# Mutations in an antibody Fv against a Csx3 family protein

The binder covered a surface of loops, strands and a little helix on a bacterial CRISPR-associated protein of the Csx3 family. There, a nonpolar proline–valine loop lay near polar and charged side chains.

Target: MSEIVIDMRQIYEGDQAKIKDIPDYIKKALELAGEGNEIILTGQGPIWLYLKIAHALHGKAVKLIYRSPVTGDIVIFDHSPY

Starting Fv: VH: EVQLVQSGAEVKKPGSSVKVSCKASGGSFRDSGISWVRQAPGQGLEWMGVIFVINGRTNYAQKFQGRVTITADESTSTAYMELSSLRSEDTAVYYCARLQVTETIPEILYWGQGTLVTVSS VL: NFMLTQPHSVSESPGKTVTISCTRSSGKITLQDVQWYQQRPGSAPTTVIYENKKRFSGVPDRFSGSIDSSSNSASLTISGLKTEDEADYYCQSYDFSVTRYVFGGGTKLTVL

Modelled complex:
């Protein structure tokens, strides 16, 4: 199990994330996340992209954390055995 | 109109502490962050730390960790920066800077007028 | 950890155009937005540009910001230079993962 940080600006390119590109964004997030890892989502990006990626990772990541400079780390889910 | 008004200049001896205030007006103080940035004579801007008013969370630059304390008082819309164990190299103008805090981006947009702190024997 | 590198000084004549660069040492310039601040002698900094290219309230449209991914840099461009533009200019970016604000070393603009 590894800790993997995914920055929203790694997922989309250019100035603006595009709704039509959601399938590509999800594919990239899944590739970066792998299986059975602790995933940290962070970076500048739209709320809908965070939500789409978090939903997609639910069956893949053991643990998902949202990292914000304002709040620090917030556990979104933790599916670890214990 | 957003404004930040800082306390007046101070002269301090080495080993003492200084506490600088920064009173905010305009906008929502609760929804803001207050950063502290200093500038030694003839030098550039050096970030010291930040407080996010909504939850009181602070982050400090490593260089100042253990010597700096940043606080905020919502009832007076005032942030404070206290720097302890002062040395001569702490002589600088200290600025507060107000951030627009959104869910993901804390951007420095407004600056106080600065407070000169002189540390001399 | 990354640094933002600016030229130490630039100069240009009134009415002309100047560009001040801000180069990021590691990681992509596009990962976080870049801000620009103006500091006139003896005064506090004021915000000129935020979110890479948005002008702050009251800033003339002769000030503009841009990003160049190929050189991994941001730029502040001032057209129609006026003597009141003579100041120090700082770029700033943000390390989102550890809540760290990074300032460039500053550029002294002289208007001759």
């Amino acid at each position: 199990m590894s800790e993997i940080v995914i920055d929203m600006r790694q997922i989309y390119e250019g100035d603006q994330a595009k709704i039509k590109d959601i399938p590509d964004y999800i594919k990239k997030a899944l590739e970066l996340a792998g299986e059975g890892n602790e995933i940290i989502l962070t970076g500048q990006g739209p709320i809908w992209l965070y939500l789409k990626i978090a939903h997609a990772l639910h069956g893949k990541a053991v643990k998902l954390i949202y990292r914000s400079p304002v709040t620090g780390d917030i556990v979104i889910f933790d599916h670890s055995p214990y | 109109e957003v404004q930040l008004v800082q306390s007046g200049a101070e002269v301090k001896k080495p080993g003492s502490s200084v506490k600088v205030s920064c009173k905010a007006s305009g906008g929502s103080f609760r929804d803001s962050g207050i950063s502290w940035v200093r500038q030694a004579p003839g030098q550039g801007l050096e970030w010291m730390g930040v407080i996010f008013v909504i939850n009181g969370r602070t982050n400090y630059a490593q260089k100042f960790q253990g010597r700096v304390t940043i606080t905020a008082d919502e009832s007076t819309s005032t942030a404070y920066m206290e720097l302890s164990s002062l040395r001569s190299e702490d002589t600088a103008v200290y600025y507060c800077a107000r951030l627009q805090v959104t869910e993901t981006i804390p951007e420095i947009l407004y600056w106080g007028q600065g407070t000169l702190v002189t540390v001399s024997s | 950890n990354f640094m933002l590198t600016q030229p130490h000084s630039v100069s240009e004549s009134p009415g002309k155009t100047v560009t001040i660069s801000c180069t990021r040492s590691s990681g992509k310039i596009t990962l976080q937005d870049v801000q620009w601040y103006q500091q006139r002698p003896g005064s506090a900094p004021t915000t000129v540009i935020y979110e890479n290219k948005k002008r702050f309230s009251g800033v003339p449209d002769r000030f503009s910001g841009s990003i160049d991914s190929s050189s991994n840099s941001a730029s502040l461009t001032i057209s129609g230079l006026k003597t009141e533009d003579e100041a120090d200019y700082y770029c700033q970016s943000y390390d989102f993962s550890v809540t760290r604000y990074v300032f460039g070393g500053g550029t002294k603009l002289t208007v001759l």

All structures and binding effects described here were computed, not measured. Binder residues are marked VH or VL and numbered sequentially along each chain. Each candidate was built on, and compared with, the best design so far, called the incumbent.

## VH F52→Y

VH F52, in CDR-H2, rested against target P69 and V70. With tyrosine there, the Fv was predicted to be an essentially unchanged partner. The ring kept both contacts, suggesting that the hydroxyl added little, and phenylalanine stayed.

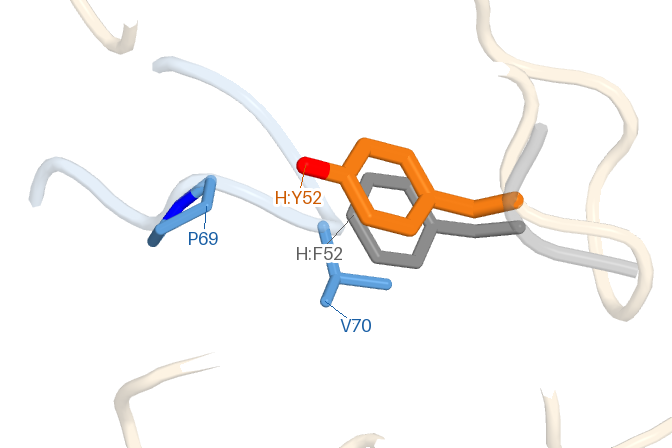
VH F52→Y beside target P69 and V70, with the old side chain gray, the new orange and target residues blue. Dashes in these pictures mark polar contacts in a single prediction; the text counts only contacts that most of the models share.

## VH T104→S + VH P106→L

In CDR-H3, VH T104 grazed target G43 and G45, while VH P106 met target P69. The computed outcome of replacing both was no appreciable change. Serine contacted target Q44 and made a backbone hydrogen bond to it, while leucine still covered target P69. Neither was kept.

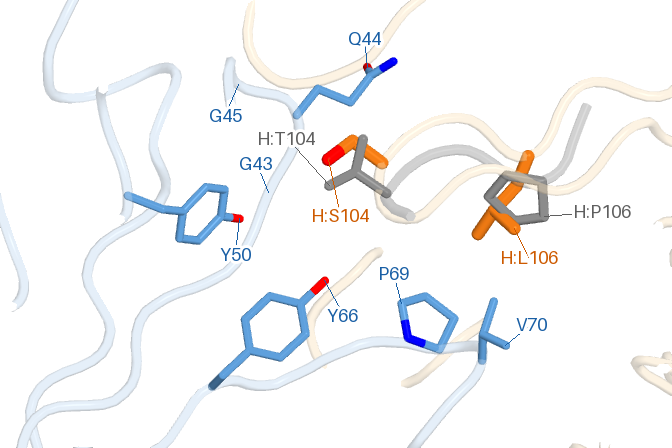
VH T104→S + VH P106→L near target G43, Q44, G45 and P69.

## VH T102→P

VH T102, in CDR-H3, had no lasting target contact. With proline in place, predicted binding about matched that of the incumbent, which stood. Proline also stayed clear of the target, and the loop apparently tolerated its rigidity.

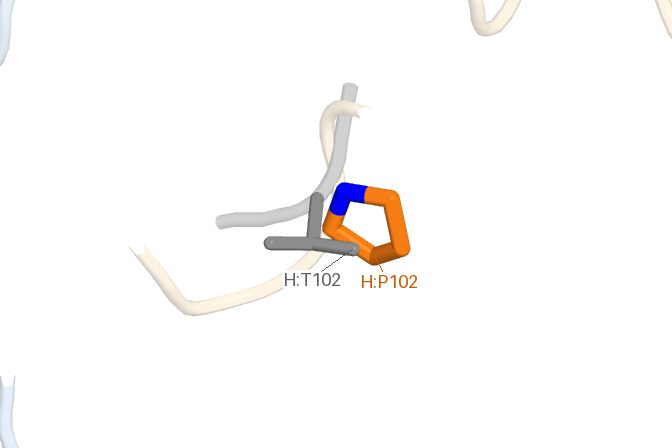
VH T102→P, with no target residue near enough to draw.

## VL D33→Y

VL D33, in CDR-L1, formed a salt bridge with target R9 and hydrogen bonds with target Q44. Tyrosine was a predicted loss for binding and was dropped. The candidate could not be placed reliably, perhaps because the ring was too bulky for this polar spot.

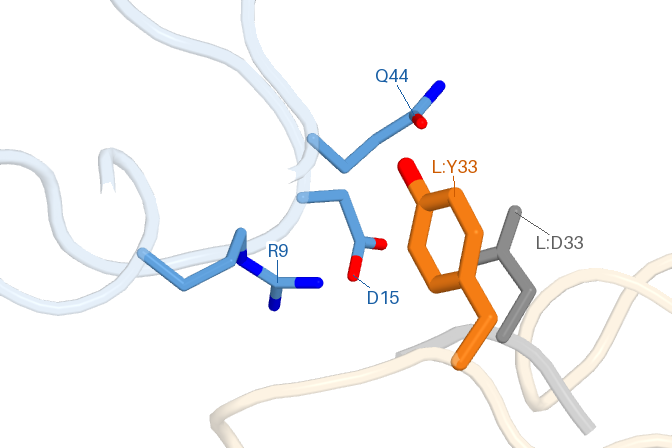
VL D33→Y near target R9, D15 and Q44.

## VH R57→Y

VH R57, in CDR-H2, hydrogen-bonded to the backbone of target P69 and touched target T71. The computed verdict on tyrosine was improved binding, making this candidate the incumbent.

The ring lay across target V70, T71 and G72, where a flat side chain probably fitted better than a flexible, charged one. VL S97 gained a backbone hydrogen bond to target R67, VL T99 shifted from target P69 to that arginine, and VL K53 lost its salt bridge with target D15.

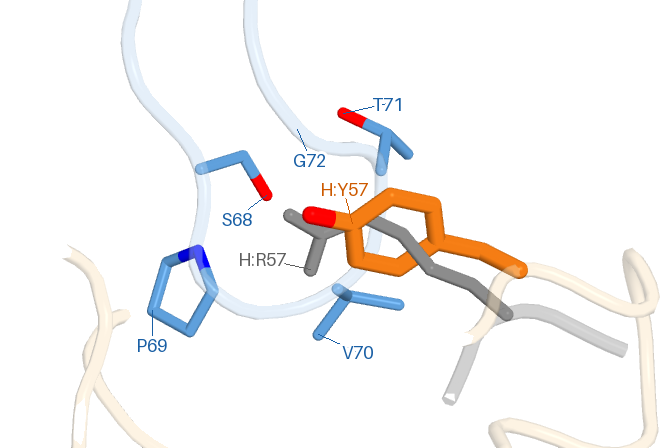
VH R57→Y along target S68 to G72.

## VH Y57→R + VL L31→F

VH Y57 covered target V70 to G72, and VL L31, in CDR-L1, touched target D7 and R9. Following both mutations, the Fv was predicted to bind more weakly, so the incumbent stood. Arginine reached only target T71, phenylalanine met target R9 and Q10, and the contacts with target R67 disappeared. Removing the tyrosine plausibly contributed, although phenylalanine's effect was not isolated.

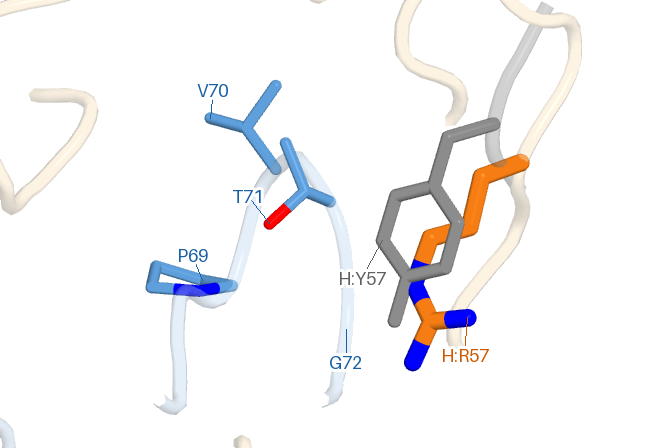
VH Y57→R along target P69 to G72.

## VL Y94→Q

VL Y94, in CDR-L3, leaned on target P69. Glutamine was expected to leave the Fv about as tight a partner, and was not adopted. It only brushed that proline, and VH T104 lost contact with target Q44, so neither contact seemed essential.

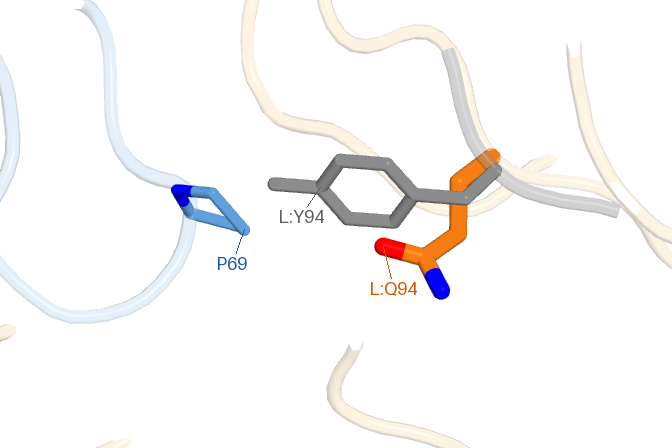
VL Y94→Q beside target P69.

## VL F96→Y

VL F96, in CDR-L3, spanned target T42, G43, Q44 and P69. Changing it to tyrosine made no real difference to modelled binding, and phenylalanine stayed. The ring retained all but target Q44, apparently preserving the packing that mattered.

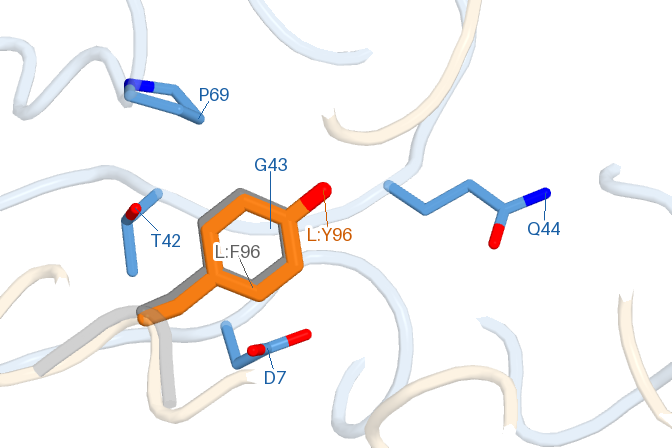
VL F96→Y near target T42, G43, Q44 and P69.

## VH Y57→Q + VL L31→Y

VH Y57 lay on target V70 to G72, and VL L31 on target D7 and R9. With glutamine and tyrosine in their places, predicted binding was weaker, and the incumbent remained. No dependable bound structure emerged, so blaming the lost VH ring was only an inference.

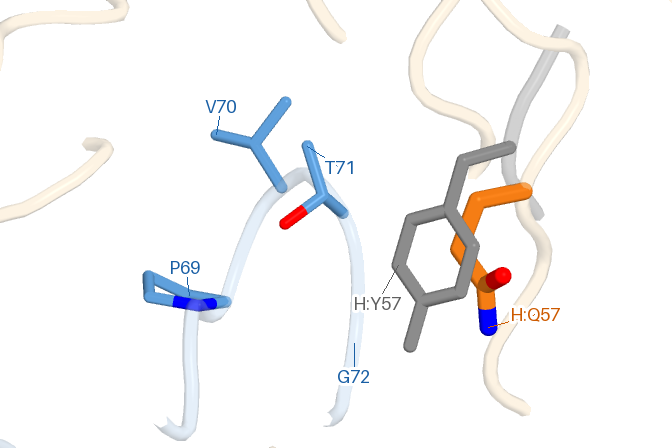
VH Y57→Q along target P69 to G72.

## VH P106→F + VL Q32→L

VH P106 contacted target P69 and V70, while VL Q32, in CDR-L1, skimmed target R9 and Q44. The pair of mutations was a large predicted loss and was discarded. The binding geometry became uncertain; phenylalanine may have crowded the target loop, or leucine may have suited its polar neighbours poorly.

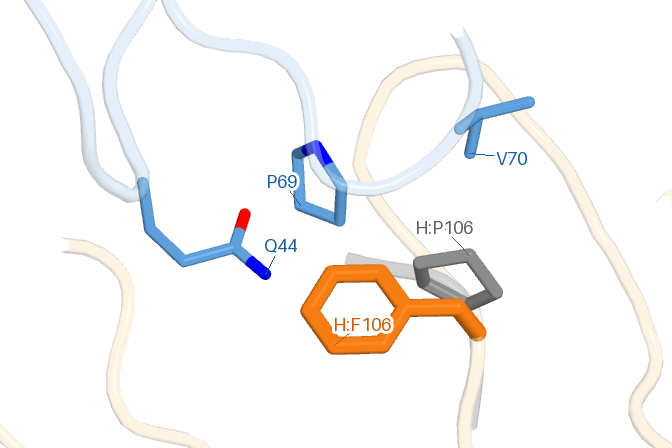
VH P106→F near target Q44, P69 and V70.

## VL L31→W

VL L31 sat against target D7 and R9. For tryptophan, the computed verdict was better binding, and this candidate became the incumbent.

The indole lay on target R9 and Q10 in the helix, whose long side chains probably suited a broad aromatic face. The gain came even though VL D33 lost its salt bridge with target R9 and a hydrogen bond to target Q44.

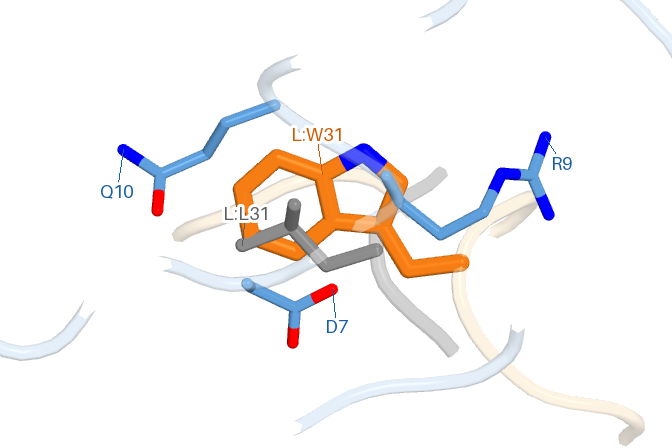
VL L31→W near target D7, R9 and Q10.

## VH Y57→L + VL W31→Q

VH Y57 covered target V70 to G72, and VL W31 covered target R9 and Q10. After both replacements, the Fv was predicted to bind far more weakly, and the incumbent stood. No reliable placement was found, consistent with the removal of two rings that had each helped separately.

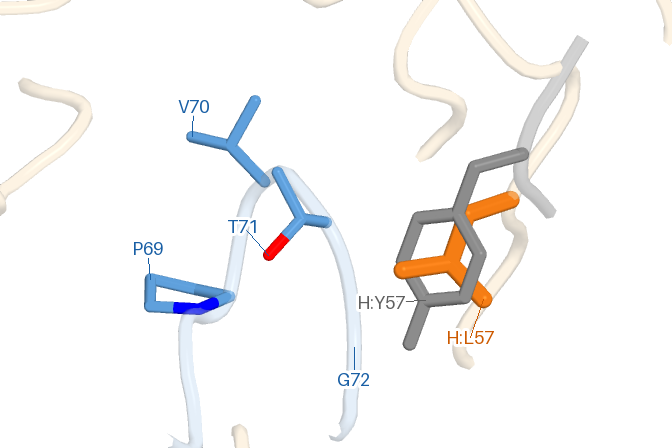
VH Y57→L along target P69 to G72.

## VL Q32→N + VL F96→Y

VL Q32 just reached target Q44, while VL F96 rested on target T42 to Q44 and P69. Together, the mutations gave a partner of similar predicted strength and were not kept. The shorter asparagine made no stable contact, while tyrosine preserved the ring's contacts, probably explaining the tie.

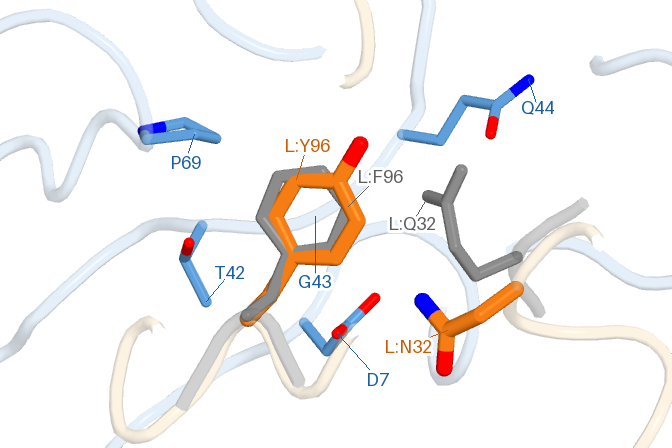
VL Q32→N + VL F96→Y near target T42, G43, Q44 and P69.

## VL S97→F

VL S97, in CDR-L3, made a backbone hydrogen bond to target R67. The change to phenylalanine brought a predicted decline and was rejected. The bond survived and the ring added contacts with target V5 and D7, but nonpolar bulk beside an aspartate may have cost more than it gained.

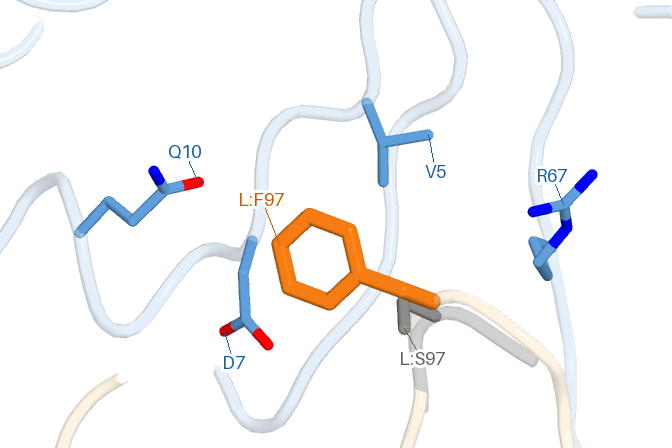
VL S97→F near target V5, D7, Q10 and R67.

## VL Q32→N + VL D33→S

VL Q32 grazed target Q44, and VL D33 no longer held any consistent contact. With both mutations in place, predicted binding was stronger, and the candidate replaced the incumbent. Neither new residue engaged the target steadily, so contacts did not explain the gain. Asparagine's earlier appearance in a neutral pair hinted at serine, which was never tested alone.

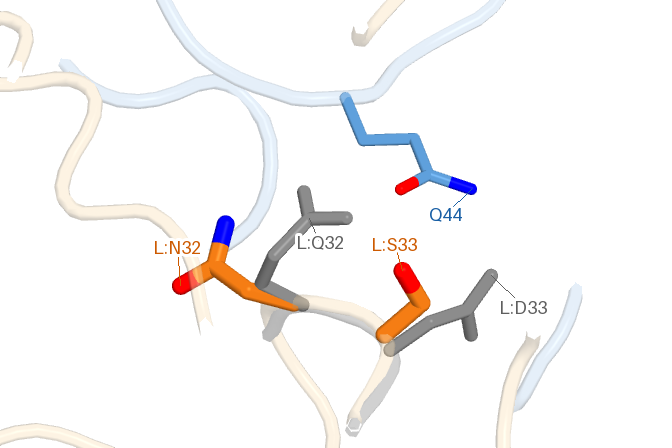
VL Q32→N + VL D33→S near target Q44.

## VH F52→E + VH N55→D

In CDR-H2, VH F52 pressed on target P69 and V70, and VH N55 hydrogen-bonded to that valine's backbone. The acidic pair was a large loss for modelled binding and was dropped. No trustworthy complex resulted. Carboxylates would probably suit this nonpolar loop poorly, and aspartate cannot donate a hydrogen bond as asparagine's amide can.

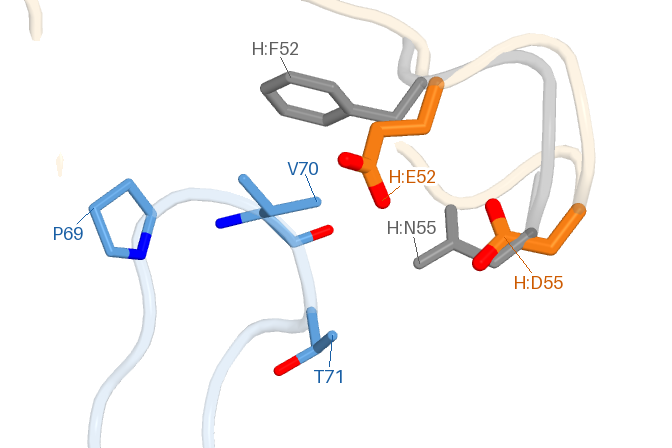
VH F52→E + VH N55→D laid onto the incumbent's pose, near target P69, V70 and T71.

## VL F96→M + VL S97→I

VL F96 touched target T42, G43 and P69, and VL S97 made its backbone bond to target R67. The computed verdict on the two mutations was worse binding, and the incumbent stayed. Methionine missed target P69, while isoleucine kept the bond and reached target V5. Either the missing ring or the added bulk could have been responsible.

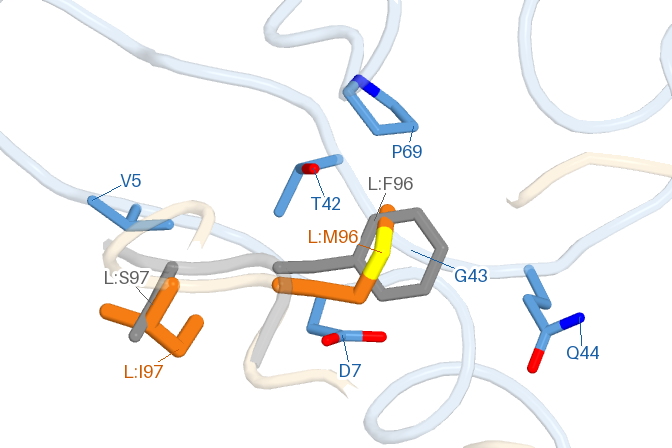
VL F96→M + VL S97→I near target V5, T42, G43 and P69.

## VH I105→G + VL T99→M

VH I105, in CDR-H3, had no persistent contact by this stage, and VL T99, in CDR-L3, touched target R67. Following both mutations, the Fv was predicted to bind more strongly and became the incumbent.

Methionine stretched across target R67 and G72, while glycine remained uninvolved in steady contact. VH V101 gained contact with target V70 as VH P106 lost it, and VL F96 added a backbone hydrogen bond to target T42. Methionine's reach, a more flexible CDR-H3, or both may have helped.

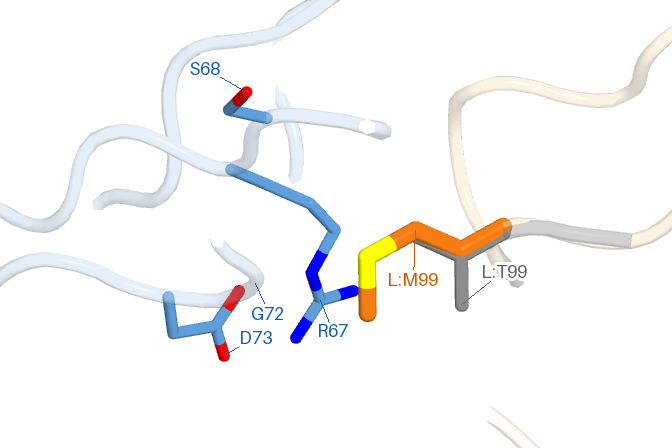
VL T99→M near target R67, S68, G72 and D73.

## The resulting design

The best design carried VH R57→Y + VH I105→G + VL L31→W + VL Q32→N + VL D33→S + VL T99→M. It was predicted to bind far better than the starting Fv, through a confidently modelled interface.

Final Fv: VH: EVQLVQSGAEVKKPGSSVKVSCKASGGSFRDSGISWVRQAPGQGLEWMGVIFVINGYTNYAQKFQGRVTITADESTSTAYMELSSLRSEDTAVYYCARLQVTETGPEILYWGQGTLVTVSS VL: NFMLTQPHSVSESPGKTVTISCTRSSGKITWNSVQWYQQRPGSAPTTVIYENKKRFSGVPDRFSGSIDSSSNSASLTISGLKTEDEADYYCQSYDFSVMRYVFGGGTKLTVL

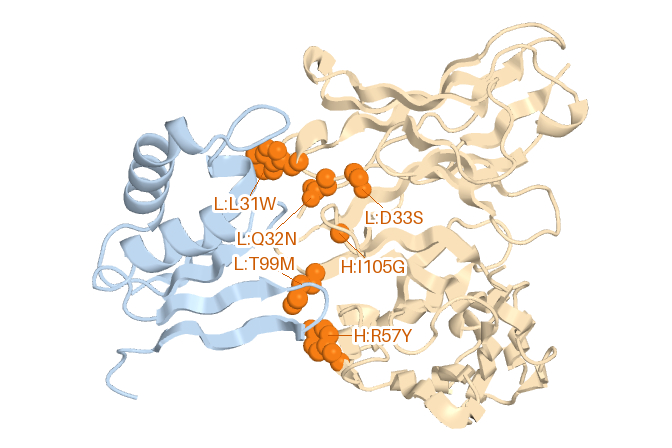
The whole final complex, with the target pale blue, the binder pale orange and side chains that differ from the start as orange spheres.

The predictions favored aromatic rings on both the target's P69 to G72 stretch and its helix: phenylalanine or tyrosine at VH 52 and tyrosine at VH 57 for the former, and tryptophan at VL 31 over target R9 and Q10. Phenylalanine or tyrosine at VL 96 bridged target T42, G43 and P69, while VH N55 and VL S97 supplied hydrogen bonds. Asparagine and serine at VL 32 and 33 were favored as a pair, as were glycine at VH 105 and methionine at VL 99.

The predictions disfavored bulky side chains at VL 33 and VL 97, paired acids at VH 52 and 55, phenylalanine at VH 106 combined with leucine at VL 32, and combinations that removed the rings at VH 57, VL 31 or VL 96.